# Interface mutations in a minibinder against a DUF971 protein

The starting design was a 67-residue minibinder that lay with its third strand paired against an exposed strand of its target, a DUF971 domain-containing protein from Myxococcia.

Target sequence: MSDKQATEVRLDRDNGRVLITWDDESRLQYYLDDLRNQCPCASCQGHSPGEVEPPQVKGALLMNIAEVGNYALKFTWSDGHDTGIYTWSYLAKIGQPVIA

Starting design: SLNIIIKRESSNRFLIYFEIDGDDYYSFFKNISEEQVQEMIDYILSKGLSPEEFRKELKKYARKARQ

This is the structural model for those sequences.
Amino acid sequence: MSDKQATEVRLDRDNGRVLITWDDESRLQYYLDDLRNQCPCASCQGHSPGEVEPPQVKGALLMNIAEVGNYALKFTWSDGHDTGIYTWSYLAKIGQPVIA
Amino acid sequence: SLNIIIKRESSNRFLIYFEIDGDDYYSFFKNISEEQVQEMIDYILSKGLSPEEFRKELKKYARKARQ
Repeated sequence: MSDKQATEVRLDRDNGRVLITWDDESRLQYYLDDLRNQCPCASCQGHSPGEVEPPQVKGALLMNIAEVGNYALKFTWSDGHDTGIYTWSYLAKIGQPVIA
Repeated sequence: SLNIIIKRESSNRFLIYFEIDGDDYYSFFKNISEEQVQEMIDYILSKGLSPEEFRKELKKYARKARQ
């Protein structure tokens, strides 16, 4: 699998989603609660023996988006959480197609 | 009327942020110097484009910066 290259990230506040446009002109959408709840960091994924899944966040808002190296985005959330590193390949995996 | 913020991510990587109609846009540039980013932004702004046209024009430069 080759890495897609993102050209634009849009925060669509009215619909509570992030939209990523890729260099093949495809677009994926990520509703904010889903994106926050799919945070890949160890704490959010509950990577301890016997741990249940992390609590579901509702009402997540984005405070900042930053690029990490050439390979990922870091989101800063309204609850102060900023430890998740979302690789472009992960974002491509979890995104939903935009129909329209 | 566009408010454009240039964020330096490293010596050769930049994030261009702007807002159109309440939405935030983040455009990513790699393998480019700060001087080149400034010149690019200044050039695009000199065209007097609407915000949406600015966004589309900027996307063309993001593709070229990938070479």

Binder Asp24 and Tyr26 formed backbone hydrogen bonds with target Leu11 and Val9, while binder Phe28 rested against target Val9, Glu67, Leu73 and Trp88. Salt bridges flanked this pairing.

All structures and binding changes here were predicted computationally, not measured. Each step mutated the best binder so far, called the parent sequence.

## 1. K7A and K30I

This pair was computed to be strongly unfavorable, and no reliable pose emerged. Binder Lys7 had only grazed target Asn64, whereas Lys30 had bridged to target Glu67 and hydrogen-bonded to the Asn70 backbone. Neither mutation could be blamed individually.

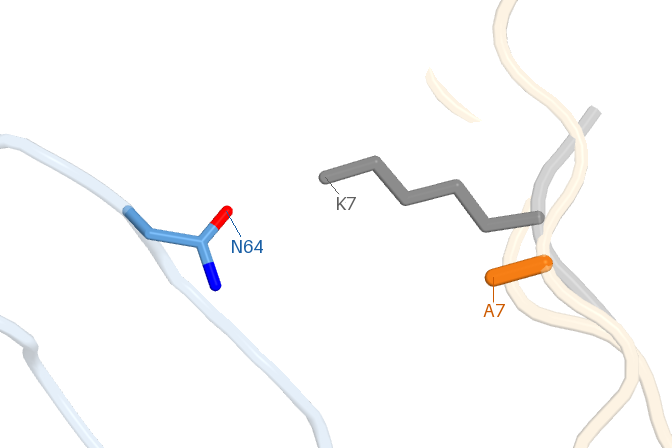
K7A overlaid on the parent pose near target Asn64, with the old side chain gray, the new one orange and target residues blue. Each close-up shows one of several predicted models, with close polar atoms joined by dashes; the discussion ignores those that don't recur across predictions.

## 2. Y25M and R66N

The variant greatly underperformed in silico and could not be placed with confidence. Binder Tyr25 had lain against target Glu8 and Arg10, hydrogen-bonding to the latter, and Arg66 had bonded to target Gln5. Methionine lacks tyrosine's ring and hydroxyl, and asparagine lacks arginine's reach, so either loss may have mattered.

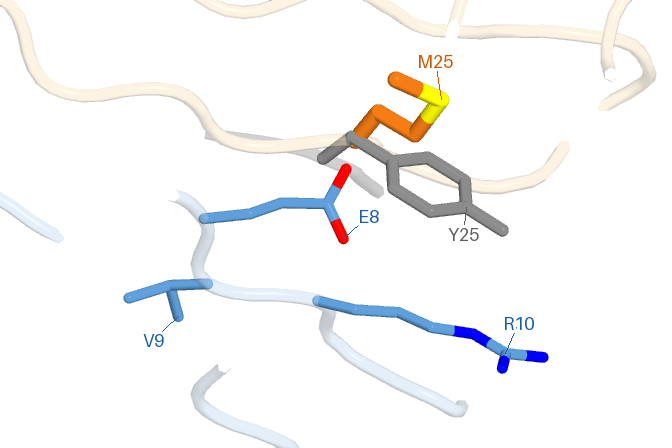
Y25M overlaid on the parent pose beside target Glu8, Val9 and Arg10.

## 3. K7S, R13L, F28E and K30R

These mutations were computed to be highly unfavorable, leaving the binding mode uncertain. R13L removed a positive partner of target Glu67, and F28E put a negative charge where a ring had touched that same glutamate and hydrophobic neighbors. Both were plausible, unseparated causes.

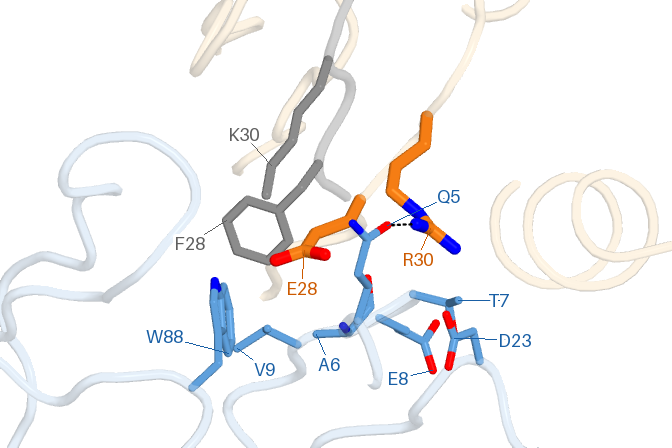
F28E and K30R with target Gln5 through Val9, Asp23 and Trp88.

## 4. D23G and F28L

The pair fell far below the parent sequence in silico, without a dependable pose. Glycine could not reproduce the salt bridge from binder Asp23 to target Arg10, and leucine may have covered the patch around target Val9 and Trp88 less fully than phenylalanine.

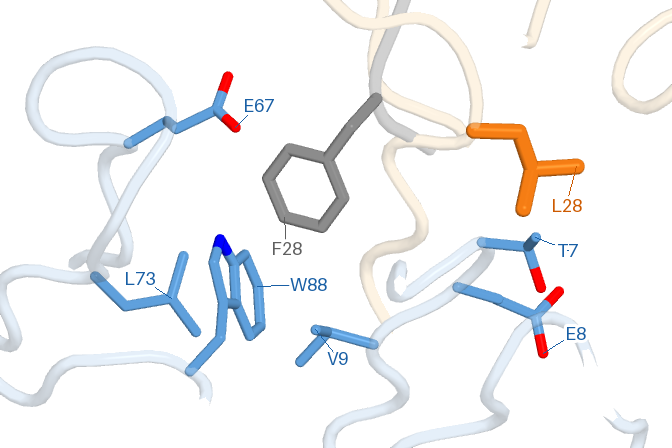
F28L overlaid on the parent pose near target Val9, Glu67, Leu73 and Trp88.

## 5. G22E, Y25M, K30T and R63T

This set was also computed to be very unfavorable and yielded no trustworthy complex. It removed the binder's Tyr25 ring and its salt bridges to target Glu67 (from Lys30) and Glu25 (from Arg63), and added a side chain near target Arg13. The individual effects were unresolved.

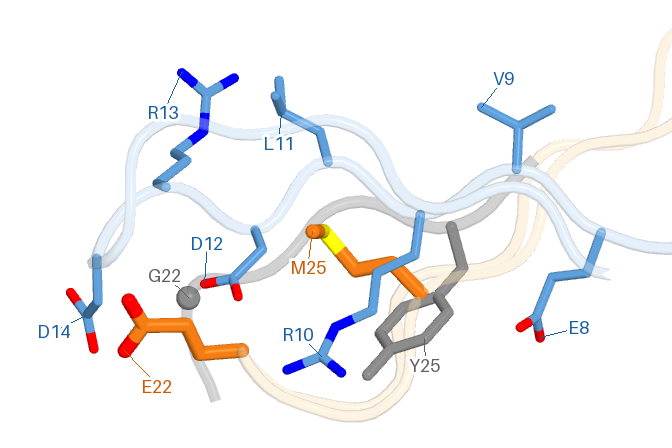
Y25M and G22E overlaid on the parent pose along target Glu8 through Asp14.

## 6. K30T

Alone, K30T outperformed the starting design in silico and was carried forward. Threonine gave up lysine's contacts with target Glu67 and Asn70 and only brushed target Gln5, while binder Phe28 lost contact with target Leu73. However, binder Arg13 gained a hydrogen bond to target Asn70, and the binder Gly22 backbone gained one to target Arg13. These bonds, along with threonine's preference for strands, may have outweighed the losses.

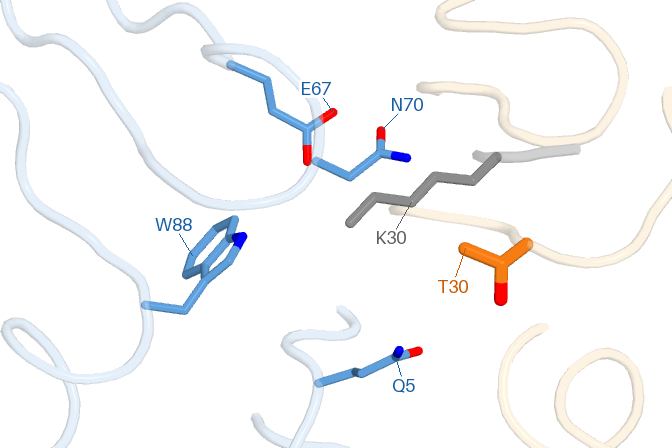
K30T with target Gln5, Glu67, Asn70 and Trp88.

## 7. S27I and Q38M

The combination was computed to be favorable and became the parent sequence. Binder Ser27 had scarcely reached target Thr7 and Glu8, whereas isoleucine, a good strand former, packed against Glu8. Position 38, in the first helix, had no persistent target contact either way, and binder Arg66 lost a contact with target Asp23. The new packing was a likely contributor, though not isolated.

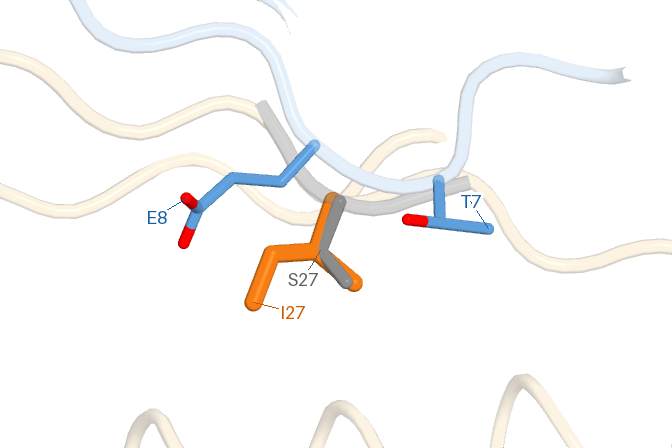
S27I beside target Thr7 and Glu8.

## 8. F28M and R55T

This variant underperformed badly in silico, with no convincing pose. It replaced the rigid ring against target Val9, Glu67 and Trp88 with a flexible chain, and removed the salt bridge from the binder's second helix at Arg55 to target Glu8. Either could have loosened the interface.

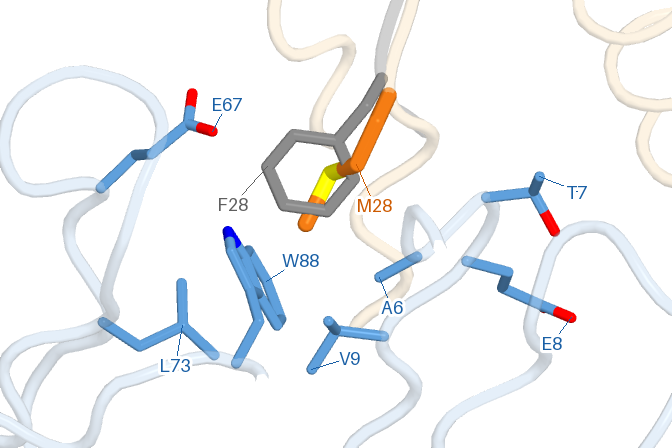
F28M with target Val9, Glu67, Leu73 and Trp88.

## 9. L15M and D23I

The pair was computed to be roughly neutral and was not retained. Binder Ile23 touched target Asp12, removing a like-charge encounter, but forfeited the salt bridge to target Arg10 and a hydrogen bond to the target Arg13 backbone. Binder Tyr25 also lost its bond to Arg10. Position 15, in the second strand, made no lasting target contact.

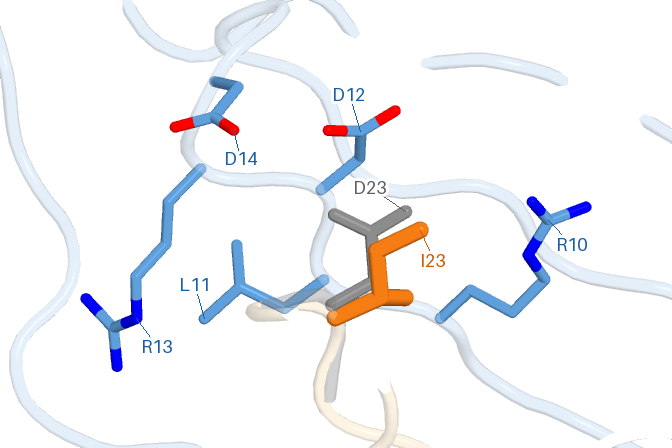
D23I beside target Arg10 through Asp14.

## 10. E9L, D23I, Y26F and E35R

Together these were computed to be strongly unfavorable. Binder Leu9 replaced a repulsion with packing against target Glu67, Phe26 kept tyrosine's contacts with target Val9 and Ile65, and position 35 stayed clear of the target. The evident losses were again the bonds from binder positions 23 and 25 to target Arg10.

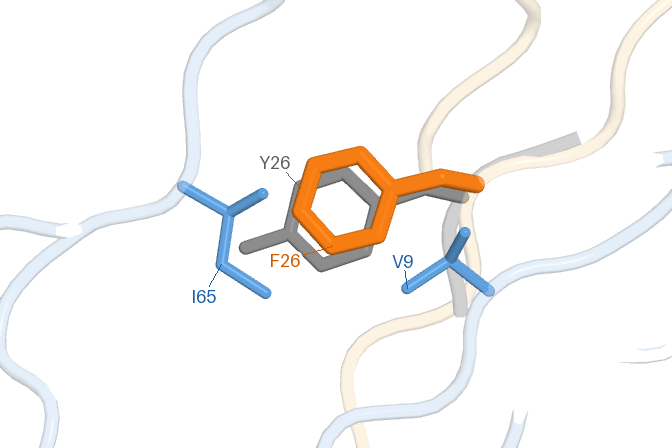
Y26F against target Val9 and Ile65.

## 11. D23I

By itself, D23I greatly underperformed the parent sequence in silico. Isoleucine only skimmed target Arg10, Leu11 and Asp12. Aspartate's polar contacts vanished, as did the hydrogen bonds from binder Tyr25 to target Arg10 and binder Arg13 to target Asn70. The comparison suggested that L15M had offset this cost in step 9, although the contacts did not show how.

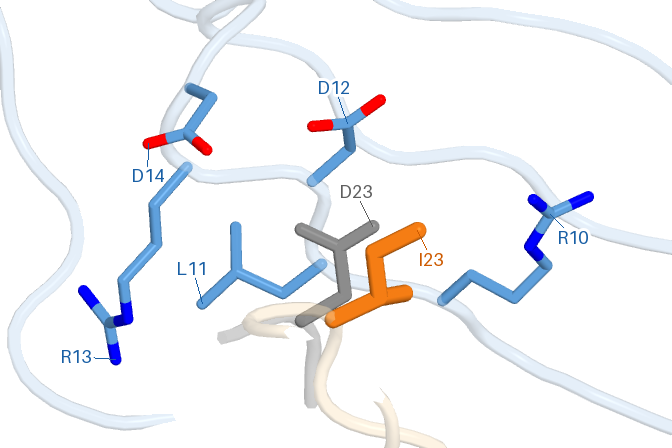
D23I with target Arg10, Leu11 and Asp12.

## 12. D24W

This mutation was computed to be highly unfavorable. Tryptophan preserved the backbone pairing with target Leu11 but lost the salt bridge to target Arg13, and binder Arg13 lost its bond to target Asn70. Bulk apparently could not substitute for charge here.

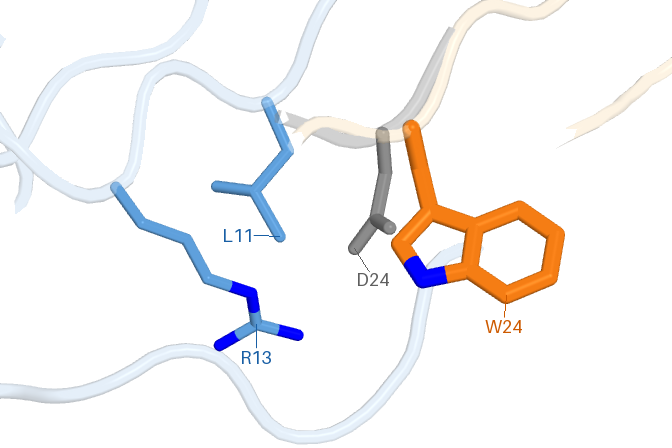
D24W beside target Leu11 and Arg13.

## 13. I27N

I27N underperformed in silico. Asparagine still lay against target Glu8, so the contacts did not explain the decline. Its greater polarity and weaker strand preference may have been responsible.

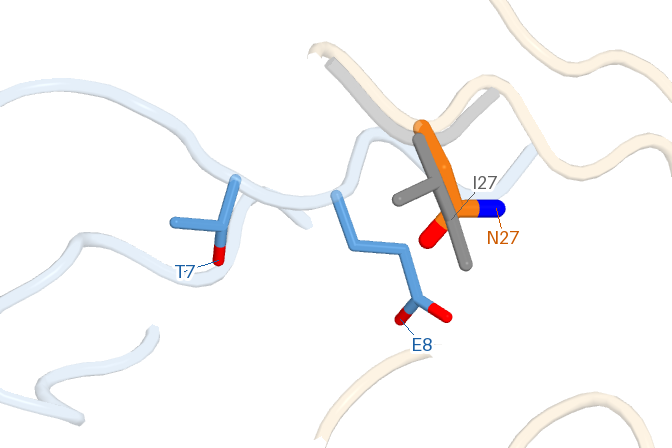
I27N beside target Thr7 and Glu8.

## 14. Y25L, F28L, K59H and R66N

The set was computed to be severely unfavorable and lacked a credible pose. It removed two aromatic rings from the pairing strand, the salt bridge that binder Lys59 made with target Glu8 in the parent sequence, and the arginine resting on target Gln5. Their shares could not be separated.

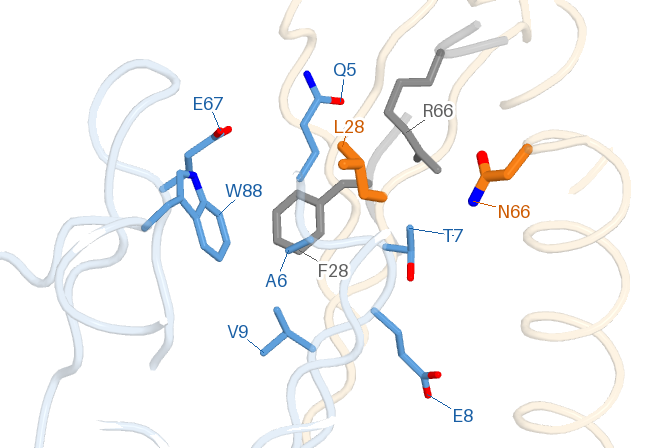
F28L and R66N with target Gln5 through Val9, Glu67 and Trp88.

## 15. D23E

D23E underperformed by a wide margin in silico. Glutamate kept the salt bridge to target Arg10, but its longer chain brought the charge near target Asp14 as well as Asp12. The hydrogen bonds to the target Arg13 backbone and from binder Tyr25 to Arg10 disappeared. This site seemed to require the right length as well as charge.

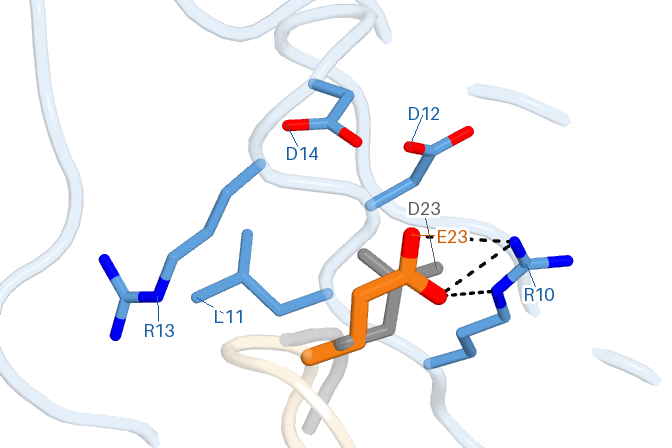
D23E with target Arg10, Asp12, Arg13 and Asp14.

## 16. D24E and F28Y

This pair was computed to be unfavorable. Binder Glu24 kept aspartate's interactions and added packing against target Leu11, while Tyr28 lost contact with target Trp88. The added hydroxyl was the likelier liability, though it was not tested alone.

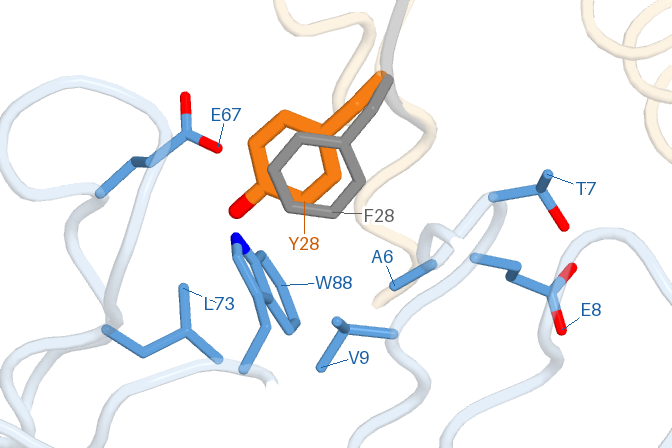
F28Y with target Val9, Glu67, Leu73 and Trp88.

## 17. R13Q and R63H

The variant underperformed the parent sequence in silico. Binder Gln13 only grazed target Gly69 and Asn70, surrendering the salt bridge to target Glu67, and His63 lost the bridge to target Glu25. A new hydrogen bond from binder Arg66 to the target Ala6 backbone apparently did not compensate.

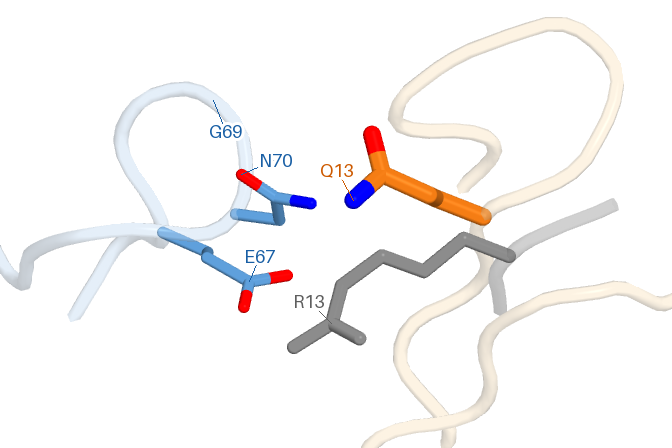
R13Q with target Glu67, Gly69 and Asn70.

## 18. L15M, D24E, K59L and K64R

These mutations were computed to be favorable and were all retained. Binder Glu24 again packed against target Leu11 while bridging to target Arg13. Leu59 stayed against target Glu8 without lysine's salt bridge, and binder Arg66 gained the bond to the target Ala6 backbone. Positions 15 and 64 had no sustained target contacts. No single mutation could be credited.

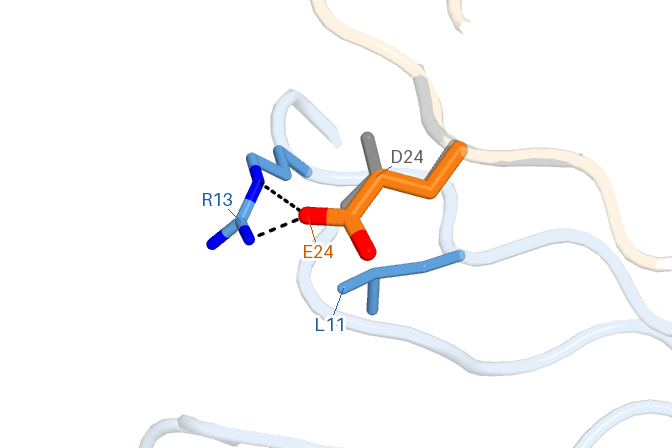
D24E beside target Leu11 and Arg13.

## The resulting design

The step 18 variant was the best overall and far outperformed the start in silico, with a confidently predicted interface. It carried L15M, D24E, S27I, K30T, Q38M, K59L and K64R.

Final design: SLNIIIKRESSNRFMIYFEIDGDEYYIFFTNISEEQVMEMIDYILSKGLSPEEFRKELLKYARRARQ

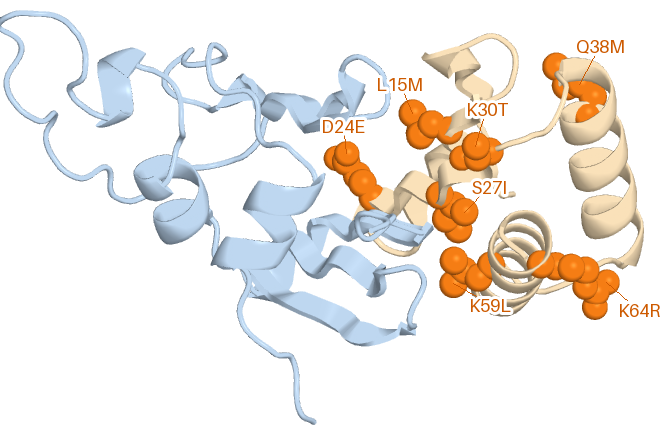
The final complex, with the target pale blue, the binder pale orange and side chains that differ from the start as orange spheres.

## What the target favored

The predictions favored a binder strand paired with target Thr7, Val9 and Leu11 through positions 28, 26 and 24. They supported a short acid, aspartate, at binder position 23 facing target Arg10, and either acid at 24 facing target Arg13. Isoleucine suited position 27 better than asparagine, and threonine suited 30 better than lysine.

The best design also kept Tyr25 against target Arg10, Tyr26 against Val9 and Ile65, and Phe28 against Val9 and Trp88. Binder Arg13, Arg55 and Arg63 met target Glu67, Glu8 and Glu25. Every variant replacing one of these fared worse, but always alongside other mutations, so their individual importance remained inferred.

The clearest changes to avoid, according to the predictions, were a longer acid or an unaccompanied isoleucine at position 23, and a bulky uncharged residue at 24.